# A nanobody on a bacterial monooxygenase helix: reading the interface substitution by substitution

The target is a bacterial antibiotic biosynthesis monooxygenase; the sequence used may be one domain of the full protein. The family takes its name from enzymes that oxidize intermediates on the way to antibiotics. The binder is a nanobody, a single antibody domain that contacts its target mainly through three loops, CDR1, CDR2 and CDR3. Both the structures and the binding outcomes here were computed from models of the complex, not measured.

Target sequence: MLLIIAVIKMKALPEKCLELKQTPLALIEPTRNEKGCLSFDVLRDIEHENCFTLLHQWMSRESLDKYLCSDPFAVLKGTSSLLISPPQIMINTVSESLGLQCWWGRWMK

Starting nanobody sequence: QVQLQESGGGLVQAGGSLRLSCAVSGISISRLLTYWYRQAPGKQRELVAIIFTSGDTFYADSAKGRFTISRDNTKNTVYLQMDNLKPEDTAVYYCNAVDEDELYWGQGTQVTVSS

The predicted pose of the binder on its target:
């Protein structure tokens, strides 16, 4: 099973920062309820308060593709008018995922 | 102390209408993104409608053309008008809101649509 990581970076127009903050927060539960969603996190850049990142993890490309046709994603597409420029979107297929157990011995040395 | 209080649920025959109210205290609704979720028995919660701080709205596919979200800033209340109700609309309806960093949840109001 190949994990899919989707990263969406957005920079809000100064006067739209509140709405861009509010919108992804309202979508947390419905996005996490989508079939195959492993996680959905809303992150704010501490150094740039108008910059937001949505970090998605999906069980498969099929589950991500179904989400892209969903109502929660339609709401996100509507946020384009809130941004200084088009969002940066990266979709990555993960070939290997290592946990803390794999790195713990190196960390403790 | 922000509170969301839903009302207006009940039993209605198919084809009928209901208006749900979400009375907000402790904060002005003009600062809130407010939305309605619903949860039918044995199902996950699903988005129904959103009203943004701008006053713009969004509707889920299942709600388009039948449901209308609105607000009255003088009463600090958000409404969900539900027309042409179907048995599939039977659910607990939740009013939820987001300010800058806080999420607020209502307790839910039951809507039951009989055939």
């Amino acid at each position: 099973m190949l994990l899919i990581i989707a990263v969406i970076k957005m920079k809000a127009l100064p006067e739209k920062c509140l709405e861009l903050k509010q919108t992804p927060l309202a979508l947390i539960e419905p996005t996490r309820n989508e079939k195959g969603c492993l996680s959905f996190d809303v992150l704010r850049d501490i150094e740039h308060e108008n910059c937001f990142t949505l970090l998605h993890q999906w069980m498969s490309r099929e589950s991500l593709d179904k989400y892209l046709c969903s109502d929660p994603f339609a709401v996100l597409k509507g946020t384009s008018s809130l941004l200084i420029s088009p969002p940066q979107i990266m979709i990555n297929t993960v070939s290997e995922s290592l946990g803390l157990q794999c790195w713990w011995g190196r960390w403790m040395k | 102390q922000v509170q969301l209080q839903e009302s207006g649920g009940g039993l209605v025959q198919a084809g009928g209408s209901l208006r749900l109210s979400c009375a907000v205290s402790g904060i002005s609704i003009s600062r809130l993104l407010t939305y309605w979720y619903r949860q039918a028995p044995g199902k996950q919660r699903e988005l129904v409608a959103i009203i943004f701080t701008s006053g713009d709205t969004f509707y889920a596919d299942s709600a388009k053309g039948r449901f209308t979200i609105s607000r009255d800033n003088t009463k600090n209340t958000v409404y969900l008008q539900m027309d042409n109700l179907k048995p599939e609309d039977t659910a607990v309806y939740y009013c939820n809101a987001v300010d800058e960093d806080e999420l607020y949840w209502g307790q839910g109001t039951q809507v039951t649509v009989s055939s």

Residues are numbered sequentially along each chain as shown, not by an antibody scheme.

## The site and the starting interface

The site lies on helical segments of the target. One stretch runs from L18 to N33 and mixes nonpolar residues (L18, L25, A26) with polar or charged ones (E19, K21, Q22, E29). A second patch, D71 to V75, lies beside it.

In the starting model, the nanobody's CDR1 placed L33 against the target's Q22, T23 and A26, and Y35 against A26. From CDR2, F52 packed on E19 and T23, I50 on V75, and F58 on D71, A74 and V75. In CDR3, V98 sat against Q22, L25 and A26, while its backbone hydrogen-bonded to Q22. Framework residue R45 formed a salt bridge with the target's E29.

At each step, substitutions were made in the parent sequence, meaning the best design so far. The starting nanobody was the first parent.

## Step 1: Y35→N/F52→Y

This step changed Y35 in CDR1 to asparagine and F52 in CDR2 to tyrosine. The pair was strongly disfavored by the calculation, and the parent sequence stayed as it was. Y35 had packed on the target's A26 and F52 on E19 and T23; the variant gave no reliable placement for either new side chain. Asparagine is smaller than tyrosine and has no ring to lay against A26, which may have contributed, though the two changes cannot be separated.

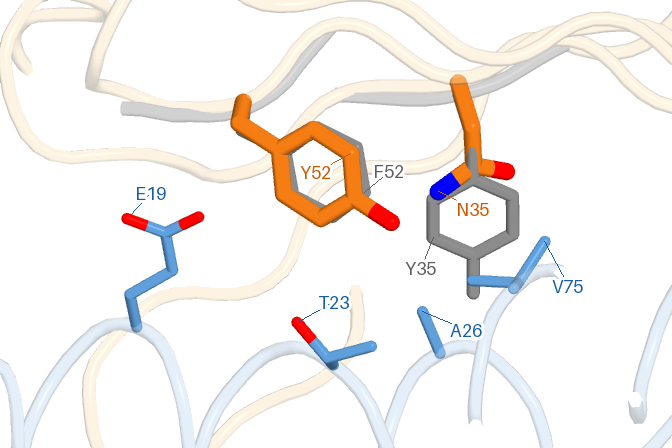
Close-up of Y35→N and F52→Y, with old side chains in gray, new ones in orange and the target's E19, T23, A26 and V75 in blue. Each close-up shows one of several predicted models, with close polar atoms joined by dashes; the discussion ignores those that don't recur across predictions.

## Step 2: L33→H/S54→R/D101→Q

One residue changed in each loop: L33 in CDR1, S54 in CDR2 and D101 in CDR3. The calculation strongly disfavored the combination, so the parent sequence was kept. L33 had been the main contact of the three, lying against the target's Q22, T23 and A26. S54 only grazed E19, and D101 made slight contact with K21 and R44. No trustworthy new contacts were modeled. Histidine is more polar than leucine, a plausible handicap beside A26, but the other two changes may have mattered as well.

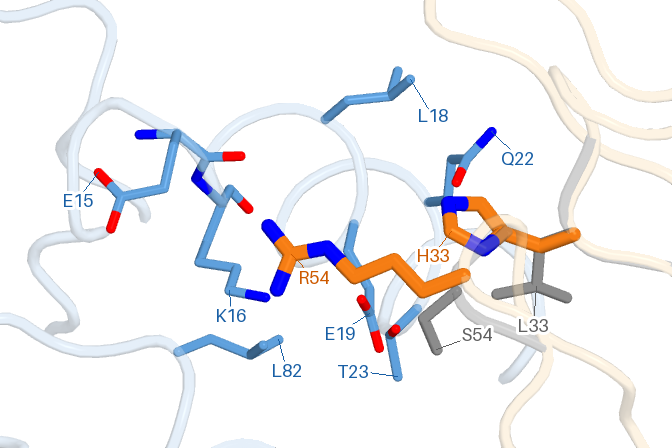
Close-up of L33→H and S54→R laid onto the earlier design's pose, with the target's E15, K16, L18, E19, Q22, T23 and L82.

## Step 3: R31→T/E100→V

Here R31 in CDR1 became threonine and E100 in CDR3 became valine. Both substitutions remove a charge. The result was disfavored by the calculation, though less severely than the previous two, and the parent sequence did not change. The contacts looked largely intact. The backbone at position 31 still hydrogen-bonded to the target's Q22, and V100 still packed on L18 while its backbone gained a hydrogen bond to K21. F52 also reached V75. These contacts do not explain the poorer result.

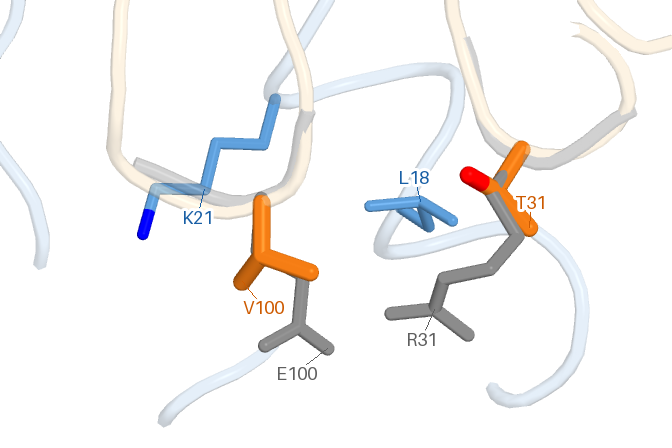
Close-up of R31→T and E100→V, with the target's L18 and K21.

## Step 4: L33→S/D101→Y

Position 33 changed again, this time to serine, together with D101 to tyrosine in CDR3. This version was strongly disfavored by the calculation and was not carried forward. In the parent, L33 covered the target's Q22, T23 and A26, whereas D101 had only marginal contact with K21 and R44. The model could not place the replacements with confidence. Serine is small and polar, so it probably could not replace leucine's nonpolar bulk; what tyrosine did at 101 remains unclear.

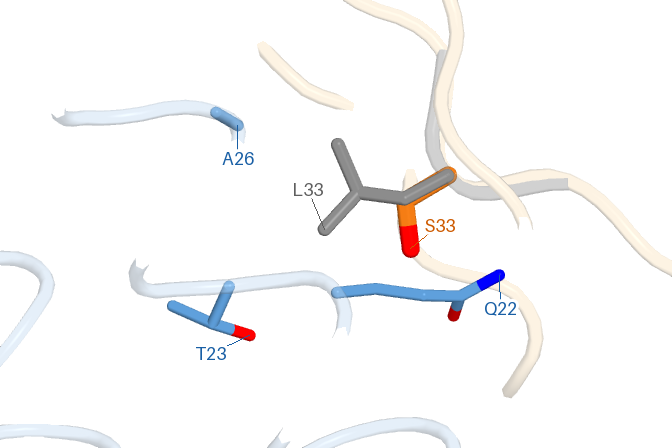
Close-up of L33→S laid onto the earlier design's pose, with the target's Q22, T23 and A26.

## Step 5: Y35→L/I50→H

Y35 in CDR1 was replaced by leucine, and I50 in CDR2 by histidine. Once more the calculation strongly disfavored the change, leaving the parent sequence in place. Y35 had rested on the target's A26 and I50 on V75, and neither contact could be traced reliably in the variant. Histidine is a more polar partner for V75 than isoleucine, which may be part of the cause. Leucine is nonpolar but lacks tyrosine's aromatic ring, and its own effect cannot be isolated.

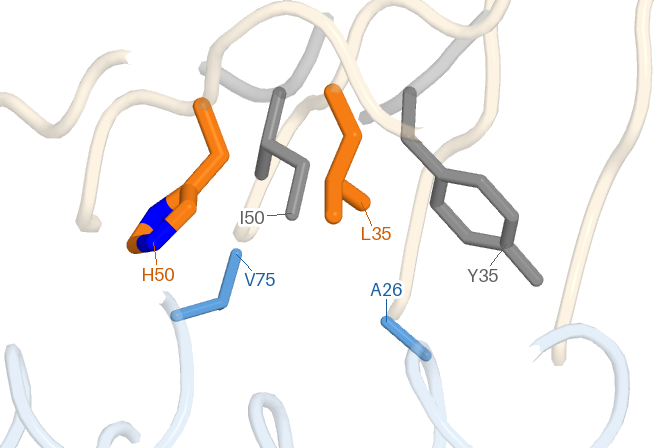
Close-up of Y35→L and I50→H, with the target's A26 and V75.

## Step 6: L33→S/F58→Y/E100→D

Serine returned at position 33, now with F58 to tyrosine in CDR2 and E100 to aspartate in CDR3. The triple substitution was strongly disfavored by the calculation, and the parent sequence remained the starting design. L33 had covered the target's Q22, T23 and A26; F58 had packed on D71, A74 and V75; E100 had packed on L18. No dependable replacements for these contacts emerged. The loss of leucine's nonpolar bulk is again a reasonable suspect, but the roles of the two milder changes are unresolved.

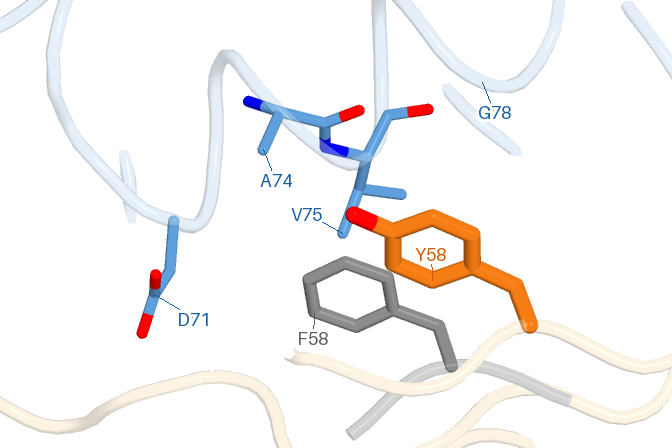
Close-up of F58→Y, with the target's D71, A74, V75 and G78.

## Step 7: F52→H/D56→S/F58→W

All three substitutions fell in CDR2: F52 to histidine, D56 to serine and F58 to tryptophan. The set was favored by the calculation and became the new parent sequence. H52 kept its packing on the target's E19 but gave up T23, and W58 kept D71 and V75 but gave up A74. S56 now lightly touched E19, and the unchanged S54 gained a hydrogen bond to it. In CDR3, L103 lost its contact with L25. A more polar, less acidic loop may suit the negatively charged E19, although the three changes were not tested apart.

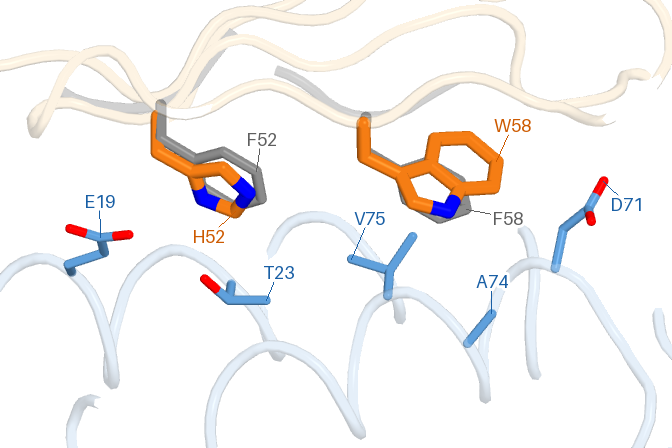
Close-up of F52→H and F58→W, with the target's E19, T23, D71, A74 and V75.

## Step 8: R31→D/Y35→S/W58→H

From the new parent, R31 and Y35 in CDR1 became aspartate and serine, and W58 in CDR2 became histidine. This combination was disfavored by the calculation, so the step 7 sequence stayed the parent. The backbone at 31 held its hydrogen bond to the target's Q22, but S35 had no steady contact where Y35 had packed on A26. H58 packed on A74 and V75, losing D71. Two gains did not make up for this: the Y37 side chain hydrogen-bonded to the backbone of A26, and H52 packed on T23. Less aromatic surface at 35 and 58 is one likely reason.

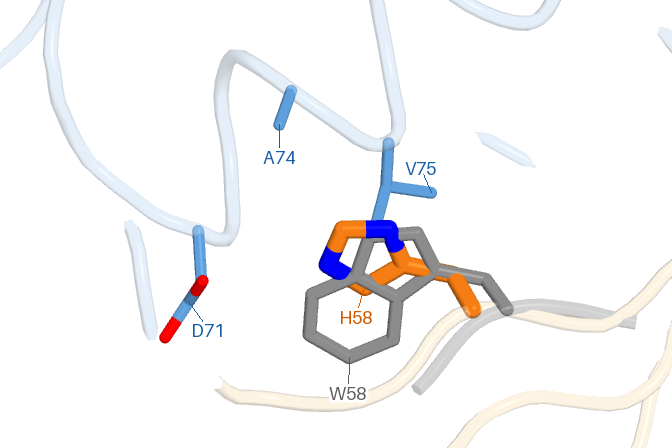
Close-up of W58→H, with the target's D71, A74 and V75.

## Step 9: I29→V/T53→I

This step changed I29 in CDR1 to valine and T53 in CDR2 to isoleucine. The pair was favored by the calculation and was carried forward as the parent sequence. Position 29 had no steady contact with the target before or after. Position 53 did change: threonine had only brushed L18, E19 and Q22, while isoleucine packed on L18 and E19. Its larger nonpolar side chain probably suits L18, though a contribution from I29→V cannot be excluded.

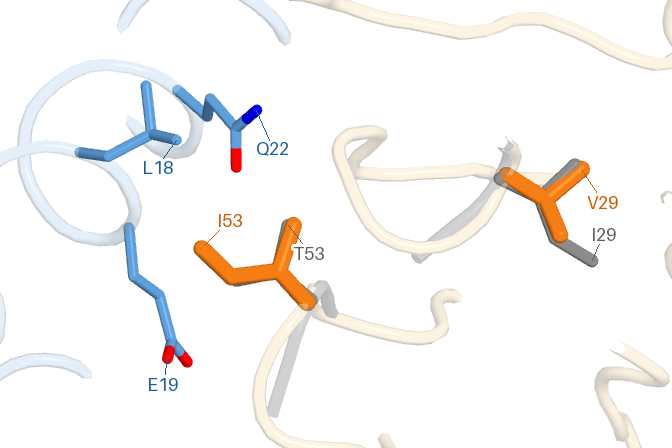
Close-up of I29→V and T53→I, with the target's L18, E19 and Q22.

## Step 10: S30→T/E102→T

Threonine was introduced twice, replacing S30 in CDR1 and E102 in CDR3. The calculation favored this version, which became the parent sequence. Neither position touched the target steadily in either form. Elsewhere, Y37 packed on the target's E29, while D101 lost a salt bridge with K21. With one contact gained and another lost, the model offers no clear explanation for the improvement.

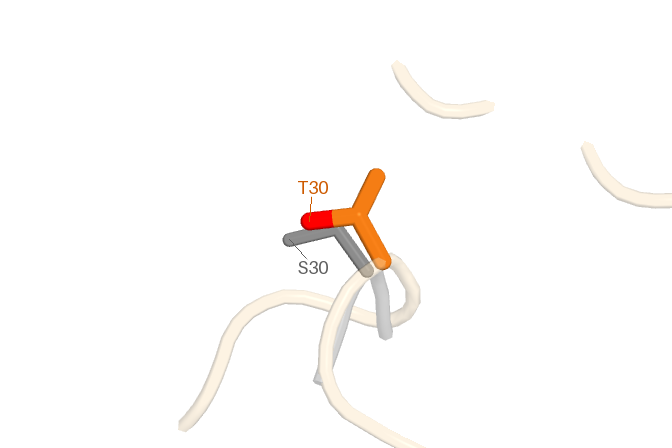
Close-up of S30→T, where no target residue is close enough to be drawn.

## Step 11: I53→Y/V98→Q

I53 in CDR2 became tyrosine and V98 in CDR3 became glutamine. The pair was strongly disfavored by the calculation, and the step 10 sequence remained the parent. I53 had packed on the target's L18 and E19. V98 had packed on Q22, L25 and A26, with its backbone hydrogen-bonded to Q22. The variant's contacts were too uncertain to read. Glutamine's polar side chain is a poor match for L25 and A26, which may account for some of the loss.

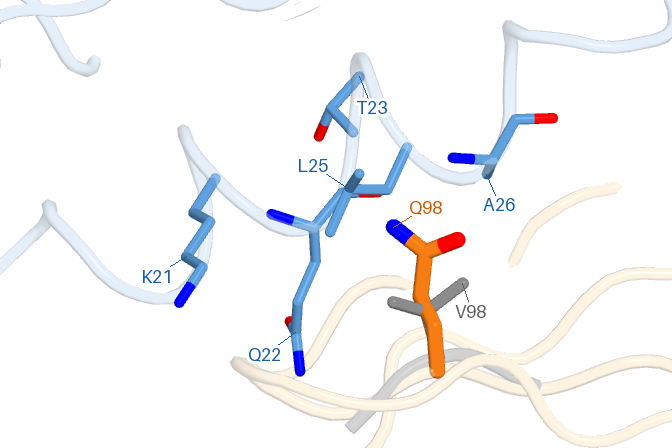
Close-up of V98→Q laid onto the earlier design's pose, with the target's K21, Q22, T23, L25 and A26.

## Step 12: Y35→R/D101→S

Y35 in CDR1 was changed to arginine and D101 in CDR3 to serine. This too was strongly disfavored by the calculation, and the parent sequence was retained. Y35 had packed on the target's A26, while D101 lay at the fringe of K21. Neither new residue was placed convincingly. Arginine brings a positive charge to a spot where tyrosine had met a small nonpolar residue, a plausible problem, but the change at 101 also removed an acid near a lysine.

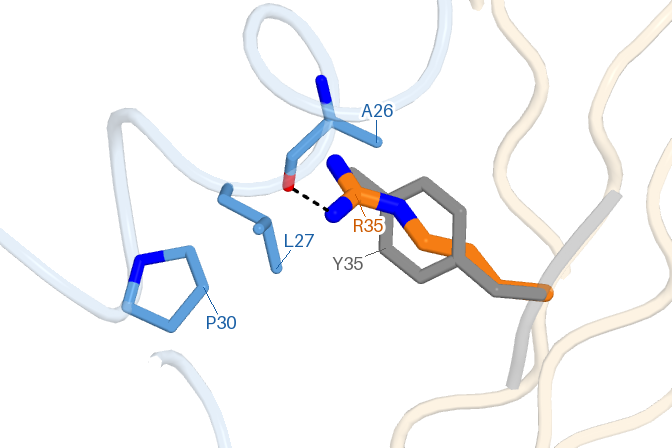
Close-up of Y35→R, with the target's A26, L27 and P30.

## Step 13: Y35→M/V98→E

Methionine replaced Y35 in CDR1, and glutamate replaced V98 in CDR3. The calculation strongly disfavored the result, so nothing was carried forward. Y35 had packed on the target's A26, next to V98's contacts with Q22, L25 and A26, and no sound set of new contacts was modeled. A negative charge at 98 would sit poorly against L25 and A26. Whether methionine added to the loss cannot be told from this pair.

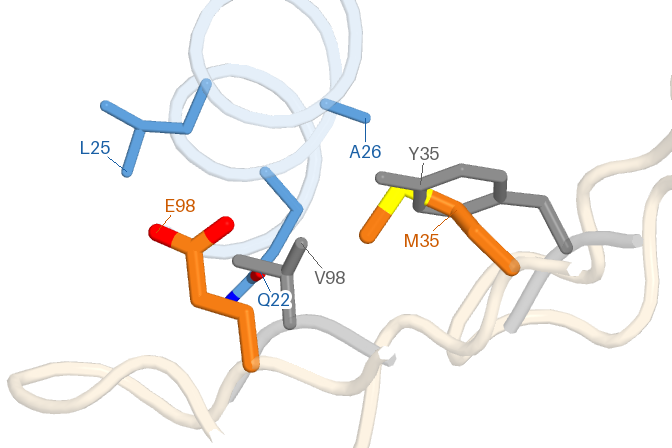
Close-up of Y35→M and V98→E, with the target's Q22, L25 and A26.

## Step 14: V98→Y/E100→D

Both changes were in CDR3: V98 to tyrosine and E100 to aspartate. They were strongly disfavored by the calculation, and the parent sequence held. V98 had packed on the target's Q22, L25 and A26, while E100 had packed on L18 and hydrogen-bonded to K21 through its backbone. The model lost confidence in both placements. Tyrosine is much larger than valine and may not have fitted the same space, though the shorter acid at 100 could also have contributed.

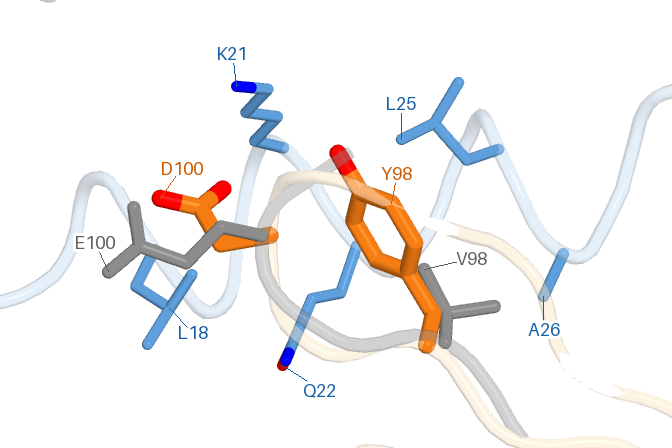
Close-up of V98→Y and E100→D laid onto the earlier design's pose, with the target's L18, K21, Q22, L25 and A26.

## Step 15: V98→G/E100→N

The same two CDR3 positions changed again, V98 to glycine and E100 to asparagine. This version was strongly disfavored by the calculation and was set aside. The contacts at stake were those of the previous step, V98 on the target's Q22, L25 and A26 and E100 on L18 and K21, and again none could be assigned reliably. Glycine has no side chain to fill valine's place, a likely weakness, while asparagine also removed the charge at 100.

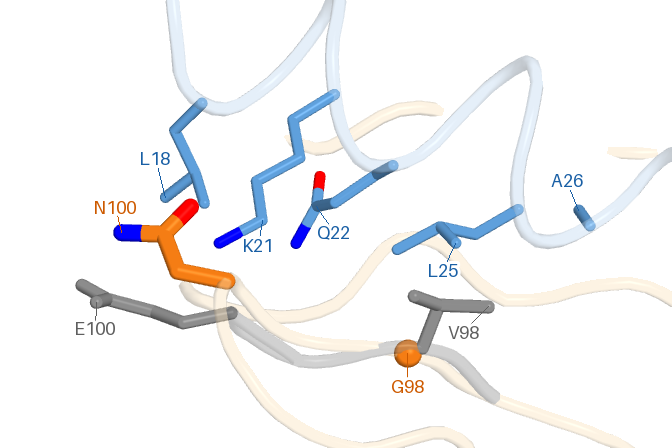
Close-up of V98→G and E100→N laid onto the earlier design's pose, with the target's L18, K21, Q22, L25 and A26.

## Step 16: Y35→S/D99→E

Y35 in CDR1 became serine, and D99 in CDR3 became glutamate. The pair was disfavored by the calculation, though not as strongly as the step before, and the parent sequence was unchanged. S35 barely reached the target's A26, and position 99 lost its backbone hydrogen bond to Q22. E100 gained a salt bridge with K21 but lost its packing on L18 and its backbone bond to K21. Y37 exchanged packing on E29 for a side-chain hydrogen bond to the backbone of A26, and D61 came near the like-charged D71. Serine's small size probably cost contact at 35.

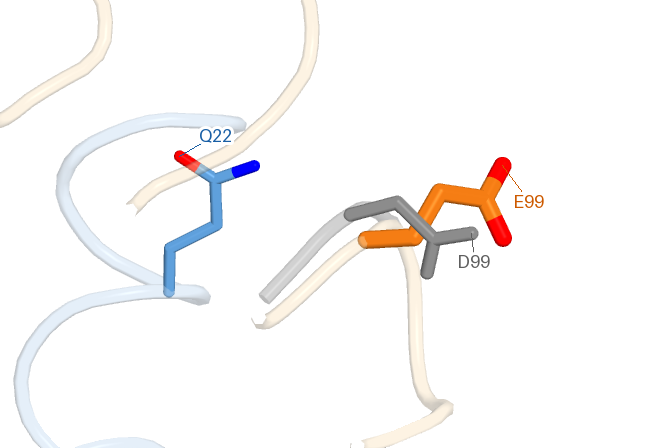
Close-up of D99→E, with the target's Q22.

## The final design

The best sequence was the one from step 10. It carries I29→V, S30→T, F52→H, T53→I, D56→S, F58→W and E102→T, and was strongly favored by the calculation over the starting nanobody, with a confidently modeled interface.

Final nanobody sequence: QVQLQESGGGLVQAGGSLRLSCAVSGISVTRLLTYWYRQAPGKQRELVAIIHISGSTWYADSAKGRFTISRDNTKNTVYLQMDNLKPEDTAVYYCNAVDEDTLYWGQGTQVTVSS

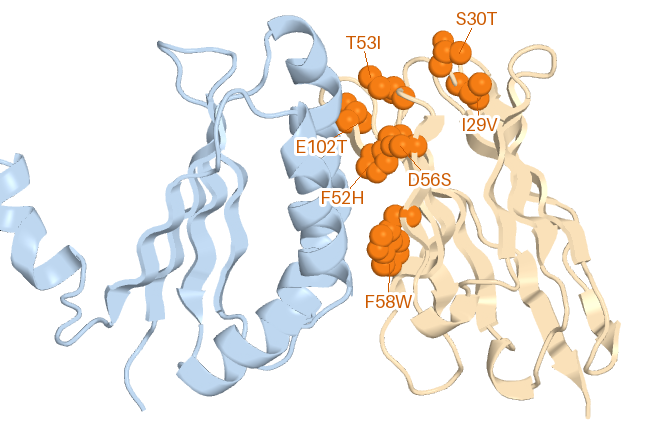
The whole final complex, with the target in pale blue, the nanobody in pale orange and the side chains that differ from the start as orange spheres.

## What this target wants from a binder

The predictions favor a compact, largely nonpolar center against the target's Q22, T23, L25 and A26. Position 98 is best left as valine: glutamine, glutamate, tyrosine and glycine all appeared in strongly disfavored steps, consistent with a need for a side chain that is both nonpolar and of moderate size. Leucine suits position 33, where histidine and serine fared poorly. Tyrosine suits position 35. Even nonpolar leucine and methionine did not rescue its loss, so the aromatic ring may matter, although other aromatics were not tried there. Every one of these changes came with a partner, so the evidence is consistent rather than isolated.

At the edges, CDR2 does the tuning. Isoleucine at 53 is favored against L18, and a polar group near E19 appears welcome, as with H52 and S54. Tryptophan at 58 worked alongside D71 and V75, while histidine there came in a disfavored step. Isoleucine at 50 is a sensible match for V75.

Acidic residues on the target call for some care with charge. R45 pairs with E29 in both the starting and final models and is worth keeping. In CDR3, E100 is best retained, since valine, aspartate and asparagine all came in disfavored steps, and D99 supports a backbone bond to Q22 that was lost with glutamate.

The main things to avoid are polar, charged or undersized side chains facing L25 and A26. Contact lists also have limits: step 3 kept its contacts and was disfavored, while step 10 was favored without a clear structural reason.